User: The target is ArsD, the arsenical resistance operon transcriptional repressor from Chloroflexota, and the binder is a nanobody.

Target sequence: MNNNRSVRIFMMPQQSSCCGPAVGQTEEEIQSLKSTIEKETGCQVAVSNLFNGGDLTDYPQIVRILNSFGTGALPIIALDGGVVSMGTPTPEQAVLAIKEKINQT

Starting nanobody: QVQLVESGGGLVQAGGSLRLSCAASGSILSIAIMGWYRQAPGKQREVVATSLFRDTILYADSVKGRFTISRDNDKNTVDLQMNNLKPEDTADYYCRALVLLSPDDADWYWGQGTQVTVSS

The predicted pose of the binder on its target:
Amino acid sequence: MNNNRSVRIFMMPQQSSCCGPAVGQTEEEIQSLKSTIEKETGCQVAVSNLFNGGDLTDYPQIVRILNSFGTGALPIIALDGGVVSMGTPTPEQAVLAIKEKINQT
Amino acid sequence: QVQLVESGGGLVQAGGSLRLSCAASGSILSIAIMGWYRQAPGKQREVVATSLFRDTILYADSVKGRFTISRDNDKNTVDLQMNNLKPEDTADYYCRALVLLSPDDADWYWGQGTQVTVSS
């Protein structure tokens, strides 16, 4: 469907302290999100793991968002470099946001 | 335009401690990520500890409980307190930072490295 469109999911591995809520995303959560987006939109989906230093230099707006809002903005989903979702969408919400953005362009 | 300078490396006996420091200088709007990597002879460079977006700290499993990263955003420095050092911690240690040079320009920088040798 949209094989020439590129979706990127920015995430960090889940971390926990002894006394706070877990932050970050599990591998299962991210793979479910990636799978559903690929299936329902036909877009190519890549994952950028911030622990590994990811592709952030190509995405200064993502860096600005994270500097301003912290890692609570994760996961961040971008279509062709433009942010379409922040926070923890359901896979269905993510698909809808991507499709809405595609229809605007 | 941006330079990272490490200090604090040296020779220490097993069980000892060292504190590494890294200072960033140059034309910097802000620093998003600042952390430490290491490379032992014959091995790939690996992340040791990193401070993501000033509030989130991640450690490699091999150093949890022994190493502590701390960051001073006013001085653009990051330190690594290394306690209970083991011979397998012997490596070149490198500072790495993701720096915003302007609102639309972010780039990665590496320091030159500082050698840590832990003797048994």
């Amino acid at each position: 469907m949209n094989n020439n469109r590129s979706v990127r999911i920015f995430m960090m591995p889940q971390q926990s302290s002894c006394c706070g809520p877990a932050v970050g995303q599990t591998e299962e959560e991210i793979q479910s999100l990636k799978s559903t987006i690929e299936k329902e939109t036909g877009c190519q989906v890549a994952v950028s793991n911030l622990f590994n230093g990811g592709d952030l230099t190509d995405y200064p707006q993502i860096v600005r968002i994270l500097n301003s809002f912290g890692t609570g903005a994760l996961p961040i989903i971008a279509l062709d470099g433009g942010v379409v979702s922040m926070g923890t969408p359901t896979p269905e919400q993510a698909v809808l946001a991507i499709k809405e953005k595609i229809n605007q362009t | 335009q941006v330079q990272l300078v490490e200090s604090g490396g040296g020779l220490v006996q097993a069980g000892g401690s060292l504190r590494l420091s890294c200072a960033a200088s140059g034309s910097i709007l802000s620093i998003a990520i600042m952390g430490w990597y290491r490379q032992a002879p014959g091995k790939q460079r690996e992340v040791v500890a990193t401070s993501l977006f000033r509030d989130t700290i991640l450690y490699a499993d091999s150093v949890k409980g022994r190493f502590t990263i701390s960051r001073d955003n006013d001085k653009n420095t990051v330190d690594l307190q290394m306690n209970n050092l083991k011979p397998e911690d012997t490596a070149d240690y490198y500072c790495r930072a993701l720096v915003l040079l302007s609102p639309d320009d972010a780039d990665w920088y590496w320091g030159q490295g500082t050698q840590v040798t832990v003797s048994s």

Where do they meet?

Advisor: The structures and binding effects here are all computed, and would take experiments to confirm. Numbering runs sequentially along each chain, not by an antibody scheme.

The target's site combines a mostly helical stretch from P60 to T71 with loops around M12 to S16 and L50 to T57. The nanobody's CDR1 meets target N67, CDR2 lies against M12, Q15, F51, L66 and T71, and CDR3 reaches G53, L56, V63 and R64. Each design is compared with its parent, the best design so far.

User: Does P103→G + D105→G give the target a stronger partner than the starting nanobody?

Advisor: No, an equivalent one is predicted, so the parent stays. In CDR3, position 103 loses its backbone hydrogen bond to target R64, but binder D104 gains one, which may compensate. Position 105 only grazes target P60 either way.

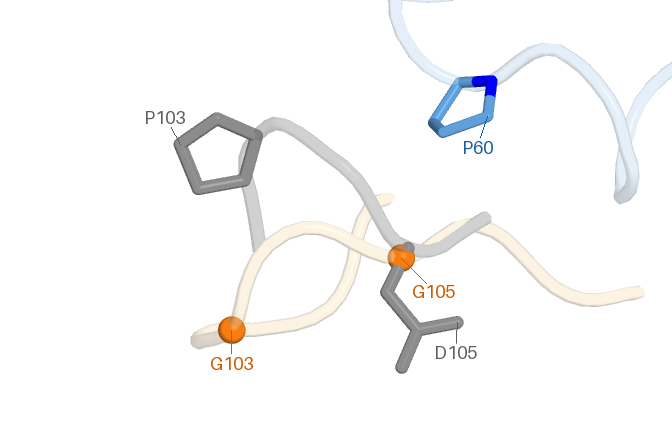
P103→G + D105→G near target P60, with the old binder laid onto the new pose, old side chains gray, new ones orange and target residues blue. The close-ups each come from a single predicted structure, whose polar contacts are dashed; a bond that most other predictions lack is treated as absent in the text.

User: Does the I57→K + A106→V design lose affinity?

Advisor: No, it gains predicted affinity and becomes the parent. In CDR3, alanine hardly reaches target T57, P60 and V63, while the larger valine packs against all three. In CDR2, the new lysine brushes target Q15, where isoleucine has no steady contact, and binder Y59 gains a backbone hydrogen bond to Q15. Fuller hydrophobic packing is a plausible cause, but neither mutation is tested alone.

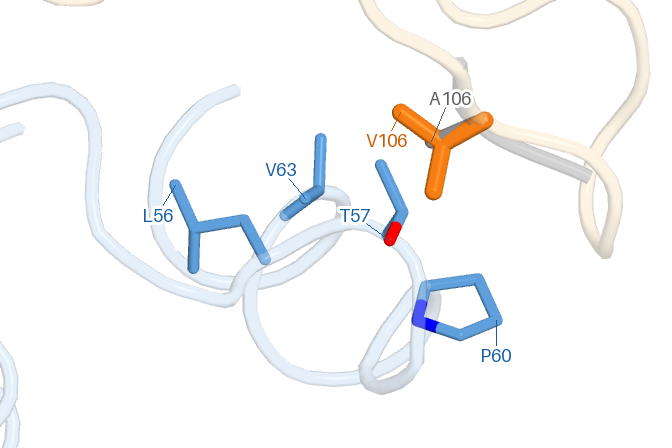
A106→V beside target L56, T57, P60 and V63.

User: Would F53→Y bind any differently from the parent?

Advisor: Yes, more weakly in the prediction, so it is dropped. This CDR2 phenylalanine rests on target L66 and N67. Tyrosine keeps L66 but trades N67 for T71, and binder Y59 loses its hydrogen bond. The added hydroxyl may make the ring too long to sit as before.

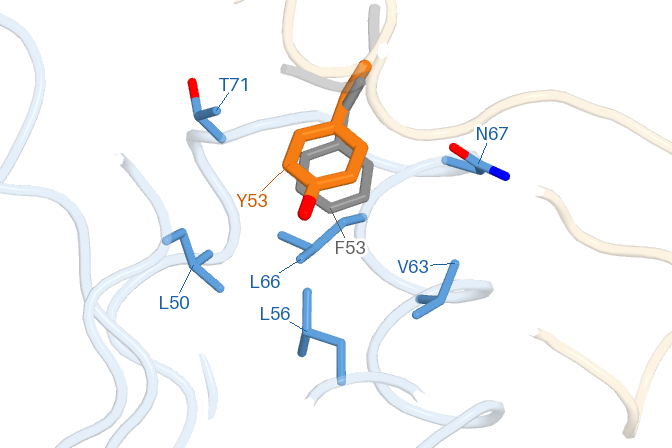
F53→Y among target L50, L56, V63, L66, N67 and T71.

User: Is it correct that F53→Y + D104→I outperforms the parent?

Advisor: No, it is predicted to underperform. Tyrosine again loses target N67, and in CDR3 the salt bridge from binder D104 to target R64 gives way to glancing contacts with P60 and R64. Since tyrosine is already unfavorable alone, the cost of losing the charge is unclear.

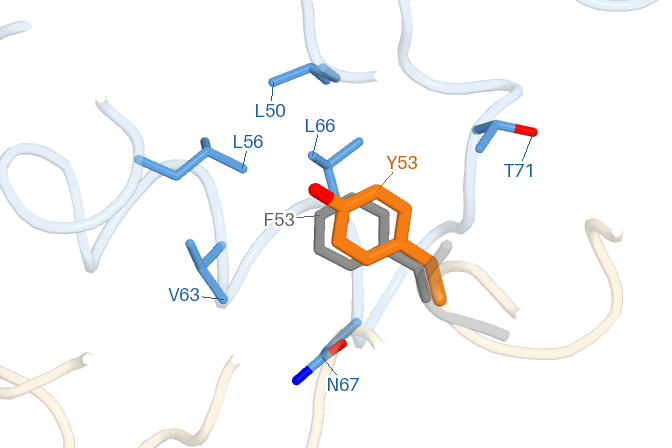
F53→Y in the double mutant, with target L50, L56, V63, L66, N67 and T71.

User: What happens when the binder carries I33→F + L100→Q?

Advisor: Predicted binding deteriorates, and the parent stays. In CDR1, position 33 goes from skimming target L56 to packing against N52 and G53. In CDR3, glutamine replaces leucine's faint contacts with target V63, R64 and N67 by a hydrogen bond to N67. These apparent gains do not explain the result.

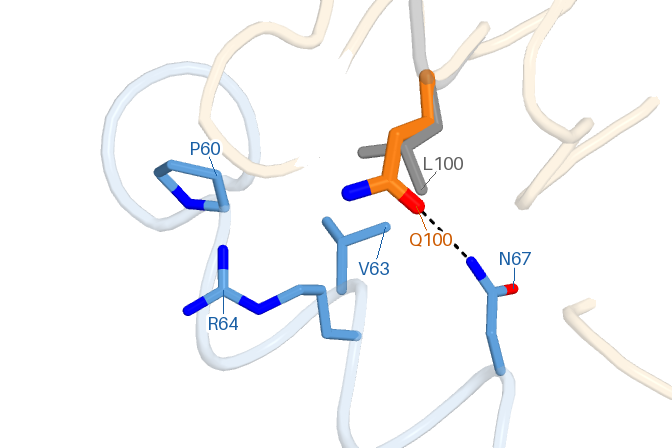
L100→Q near target P60, V63, R64 and N67.

User: Could you check whether L58→V + V106→D makes a stronger partner?

Advisor: It makes a weaker one, by the prediction. In CDR2, valine retains leucine's contacts with target P13, Q15 and F51. Aspartate at 106 loses the close packing against target T57, P60 and V63, and binder S30 loses its hydrogen bond to target N67. A charge probably suits that largely nonpolar patch poorly, though the shorter side chain at 58 may also matter.

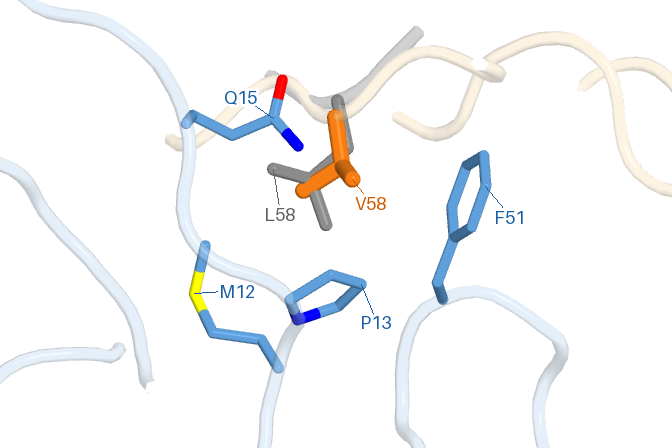
L58→V beside target M12, P13, Q15 and F51.

User: Does F53→H lose affinity?

Advisor: No, computed affinity is preserved, though without a gain the parent keeps phenylalanine. Histidine gives up packing against target L66, lies against N67 and G70, and hydrogen-bonds to the backbone of L66 and N67. Those polar bonds may offset the lost hydrophobic contact. Binder Y59's hydrogen bond disappears here too, so it seems dispensable.

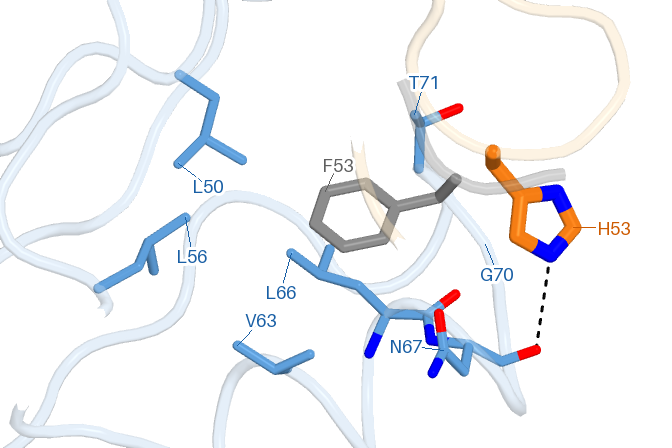
F53→H with target V63, L66, N67, G70 and T71.

User: Would F53→M + R96→E change binding?

Advisor: Yes, it is expected to bind more weakly. Methionine holds target L66 but loses N67. In CDR3, arginine lightly touches target N52 and G53, whereas glutamate makes no lasting contact. A flexible chain may replace a flat ring poorly, but the charge reversal could also be responsible.

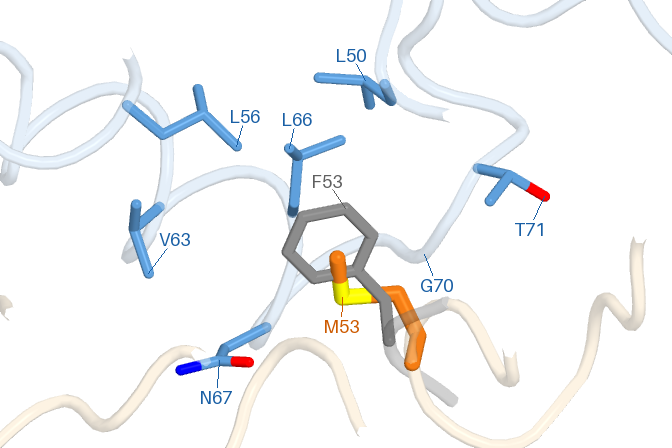
F53→M with target V63, L66, N67, G70 and T71.

User: Is it fair to say D104→N + D105→N outperforms the parent?

Advisor: No, predicted performance is on par, and the parent stays. Asparagine at 104 replaces the salt bridge to target R64 with a hydrogen bond, while 105 remains at the fringe of target P60. A neutral polar partner for R64 appears sufficient here.

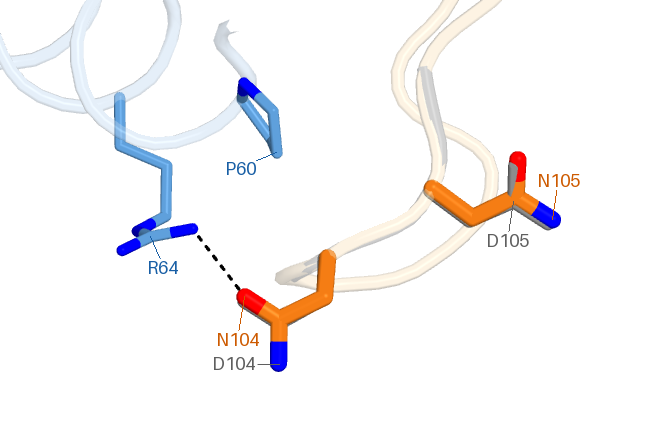
D104→N + D105→N near target P60 and R64.

User: What happens to binding with P103→D?

Advisor: It is predicted to stay level, so proline remains. Both residues hydrogen-bond to target R64 through the backbone, which may be why the side chain matters little.

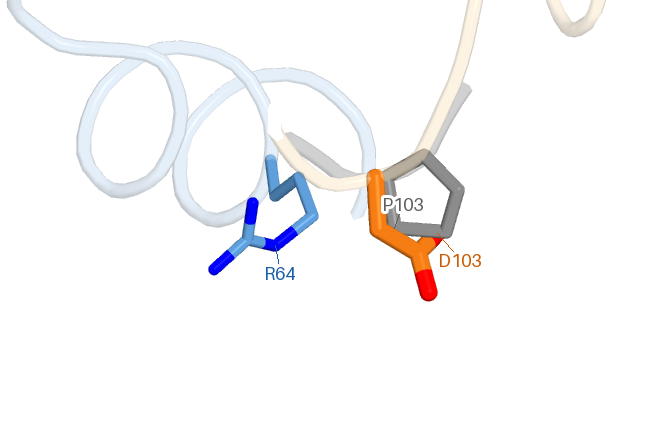
P103→D beside target R64.

User: Does L100→M give the target a stronger partner?

Advisor: Yes, a stronger one is predicted, and it becomes the parent. Leucine only skims target V63, R64 and N67, whereas methionine packs against V63 and R64. Its longer, unbranched chain probably reaches the helix more easily, meeting the valine and the nonpolar stem of the arginine.

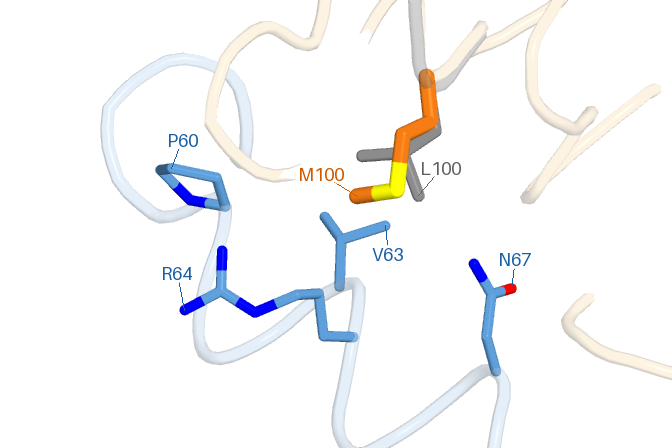
L100→M near target P60, V63, R64 and N67.

User: Does S30→R + A32→S lose affinity?

Advisor: No, modelled affinity rises, and both CDR1 mutations are carried forward. Position 30 exchanges its hydrogen bond to target N67 for packing against it. Serine at 32 now supplies a hydrogen bond to N67, where alanine scarcely touches the target. Binder L98 also gains packing against target V63, while binder V106 loses target P60. The pair may hold N67 more fully, though their shares cannot be separated.

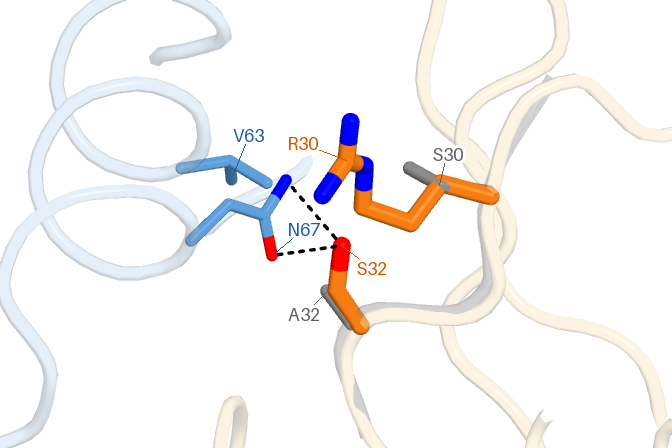
S30→R + A32→S beside target V63 and N67.

User: Would L58→N + P103→Q bind any differently from this parent?

Advisor: Yes, more weakly, according to the prediction. Leucine spans target M12, P13, Q15 and F51, but asparagine keeps only Q15, and binder T50 also loses F51. Glutamine at 103 retains the backbone bond to target R64 and adds packing there. Because 103 tolerates other changes, lost hydrophobic contact at 58 is the likelier cause.

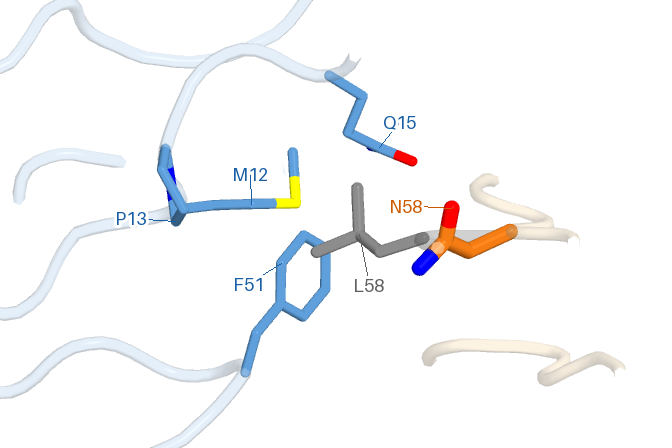
L58→N beside target M12, P13, Q15 and F51.

User: Is it correct that R54→M + M100→I outperforms the parent?

Advisor: No, it underperforms in the prediction. In CDR2, arginine lies against target N67 and G70 and hydrogen-bonds to the backbone of S68, while methionine merely brushes N67. Isoleucine at 100 keeps target V63 but loses R64. Either loss could account for the result.

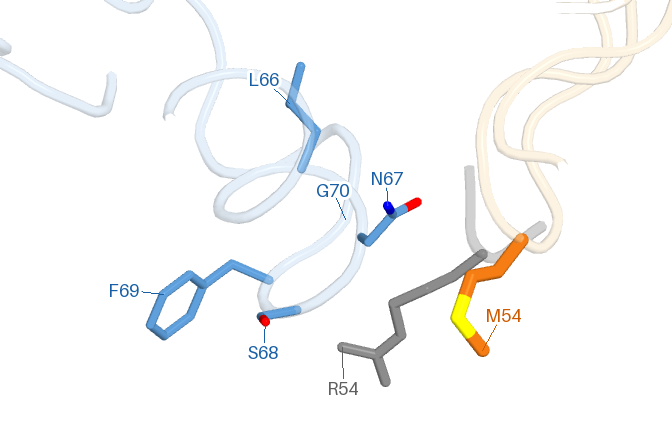
R54→M near target L66, N67, S68, F69 and G70.

User: What happens when the binder carries L58→D + R96→T?

Advisor: Predicted binding deteriorates sharply. No reliable bound arrangement emerges, so the new contacts are unknown. In the parent, L58 covers the patch around target M12 and F51, and binder R96 only grazes target N52 and G53. Burying a charge on that patch would probably be costly, although the change at 96 may contribute.

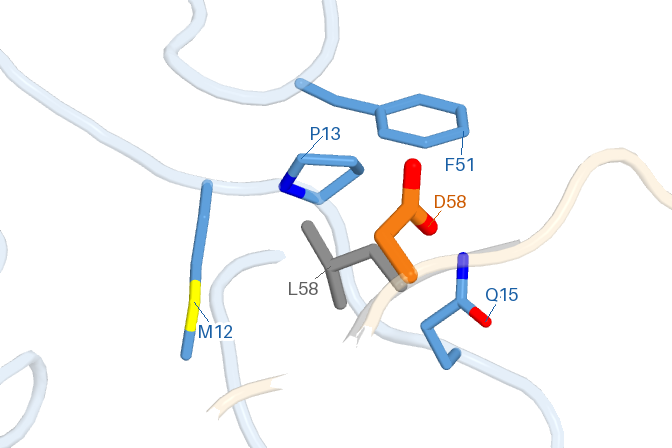
L58→D near target M12, P13, Q15 and F51, with the variant laid onto the parent's pose.

User: Does R54→G make a stronger partner?

Advisor: No, a computed equivalent, so arginine stays. Its contacts with target N67, S68 and G70 vanish, but binder L52 picks up target M12 and L50, and binder D55 meets target G70, perhaps compensating. This tolerance hints that isoleucine at 100 is the costly half of R54→M + M100→I, without proving it.

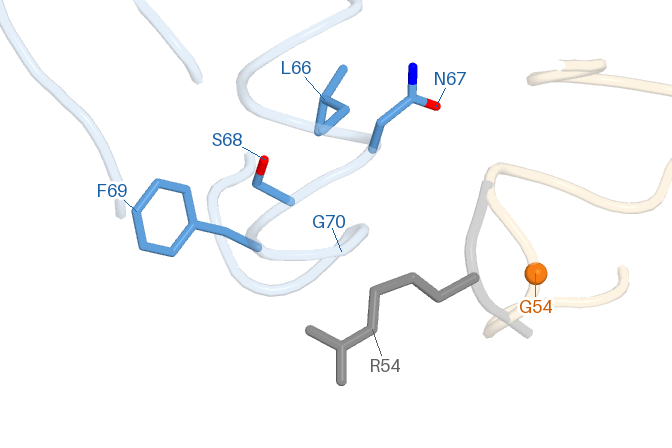
R54→G near target L66, N67, S68, F69 and G70.

User: Does L58→I lose affinity?

Advisor: Yes, predicted affinity is lost, and leucine stays. Isoleucine keeps target M12, Q15 and F51 but misses P13. The two side chains match in size and are both hydrophobic, so the position of the branch seems to matter.

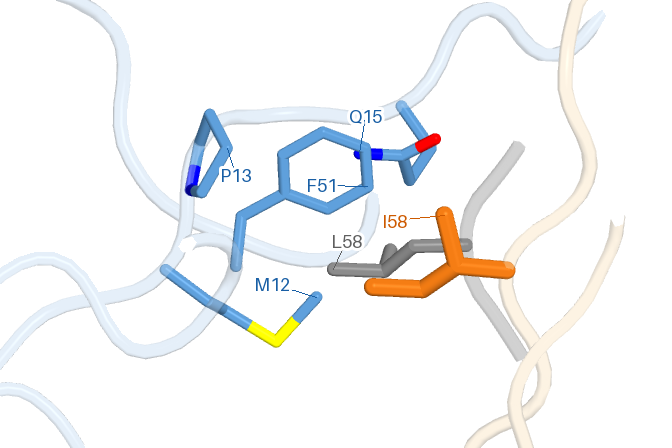
L58→I beside target M12, P13, Q15 and F51.

User: Which design is best overall?

Advisor: The one carrying S30→R + A32→S + I57→K + L100→M + A106→V. It is predicted to bind far better than the start, with a confidently modelled interface.

Final sequence: QVQLVESGGGLVQAGGSLRLSCAASGSILRISIMGWYRQAPGKQREVVATSLFRDTKLYADSVKGRFTISRDNDKNTVDLQMNNLKPEDTADYYCRALVMLSPDDVDWYWGQGTQVTVSS

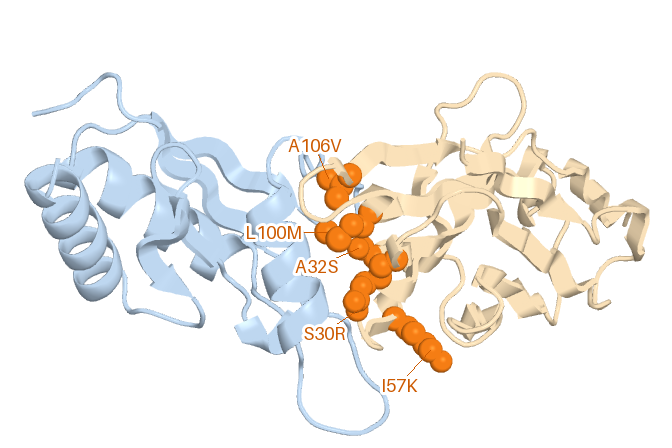
The whole final complex, with the target pale blue, the binder pale orange and side chains that differ from the start as orange spheres.

User: What does this target want from a binder?

Advisor: The predictions favor well-fitted hydrophobic side chains: leucine at binder 58 against target M12, P13, Q15 and F51, methionine at 100 against target V63 and R64, and valine at 106, introduced together with lysine at 57, against target T57 and V63. At binder 53, they favor phenylalanine or histidine beside target L66 and N67. Binder V47, T50, T56, L98 and W108 also line the interface, but are untested.

Around this packing, they favor the binder's R30 and S32 pair at target N67, and aspartate or asparagine at 104 for target R64. Binder 103 and 105 tolerate the changes in otherwise unaltered designs, and 54 accepts glycine.

The predictions argue against tyrosine at 53 and isoleucine at 58. Less certainly, because the evidence comes from paired mutations, they also disfavor smaller or polar residues at 58, methionine at 53, glutamine or isoleucine at 100, and aspartate at 106.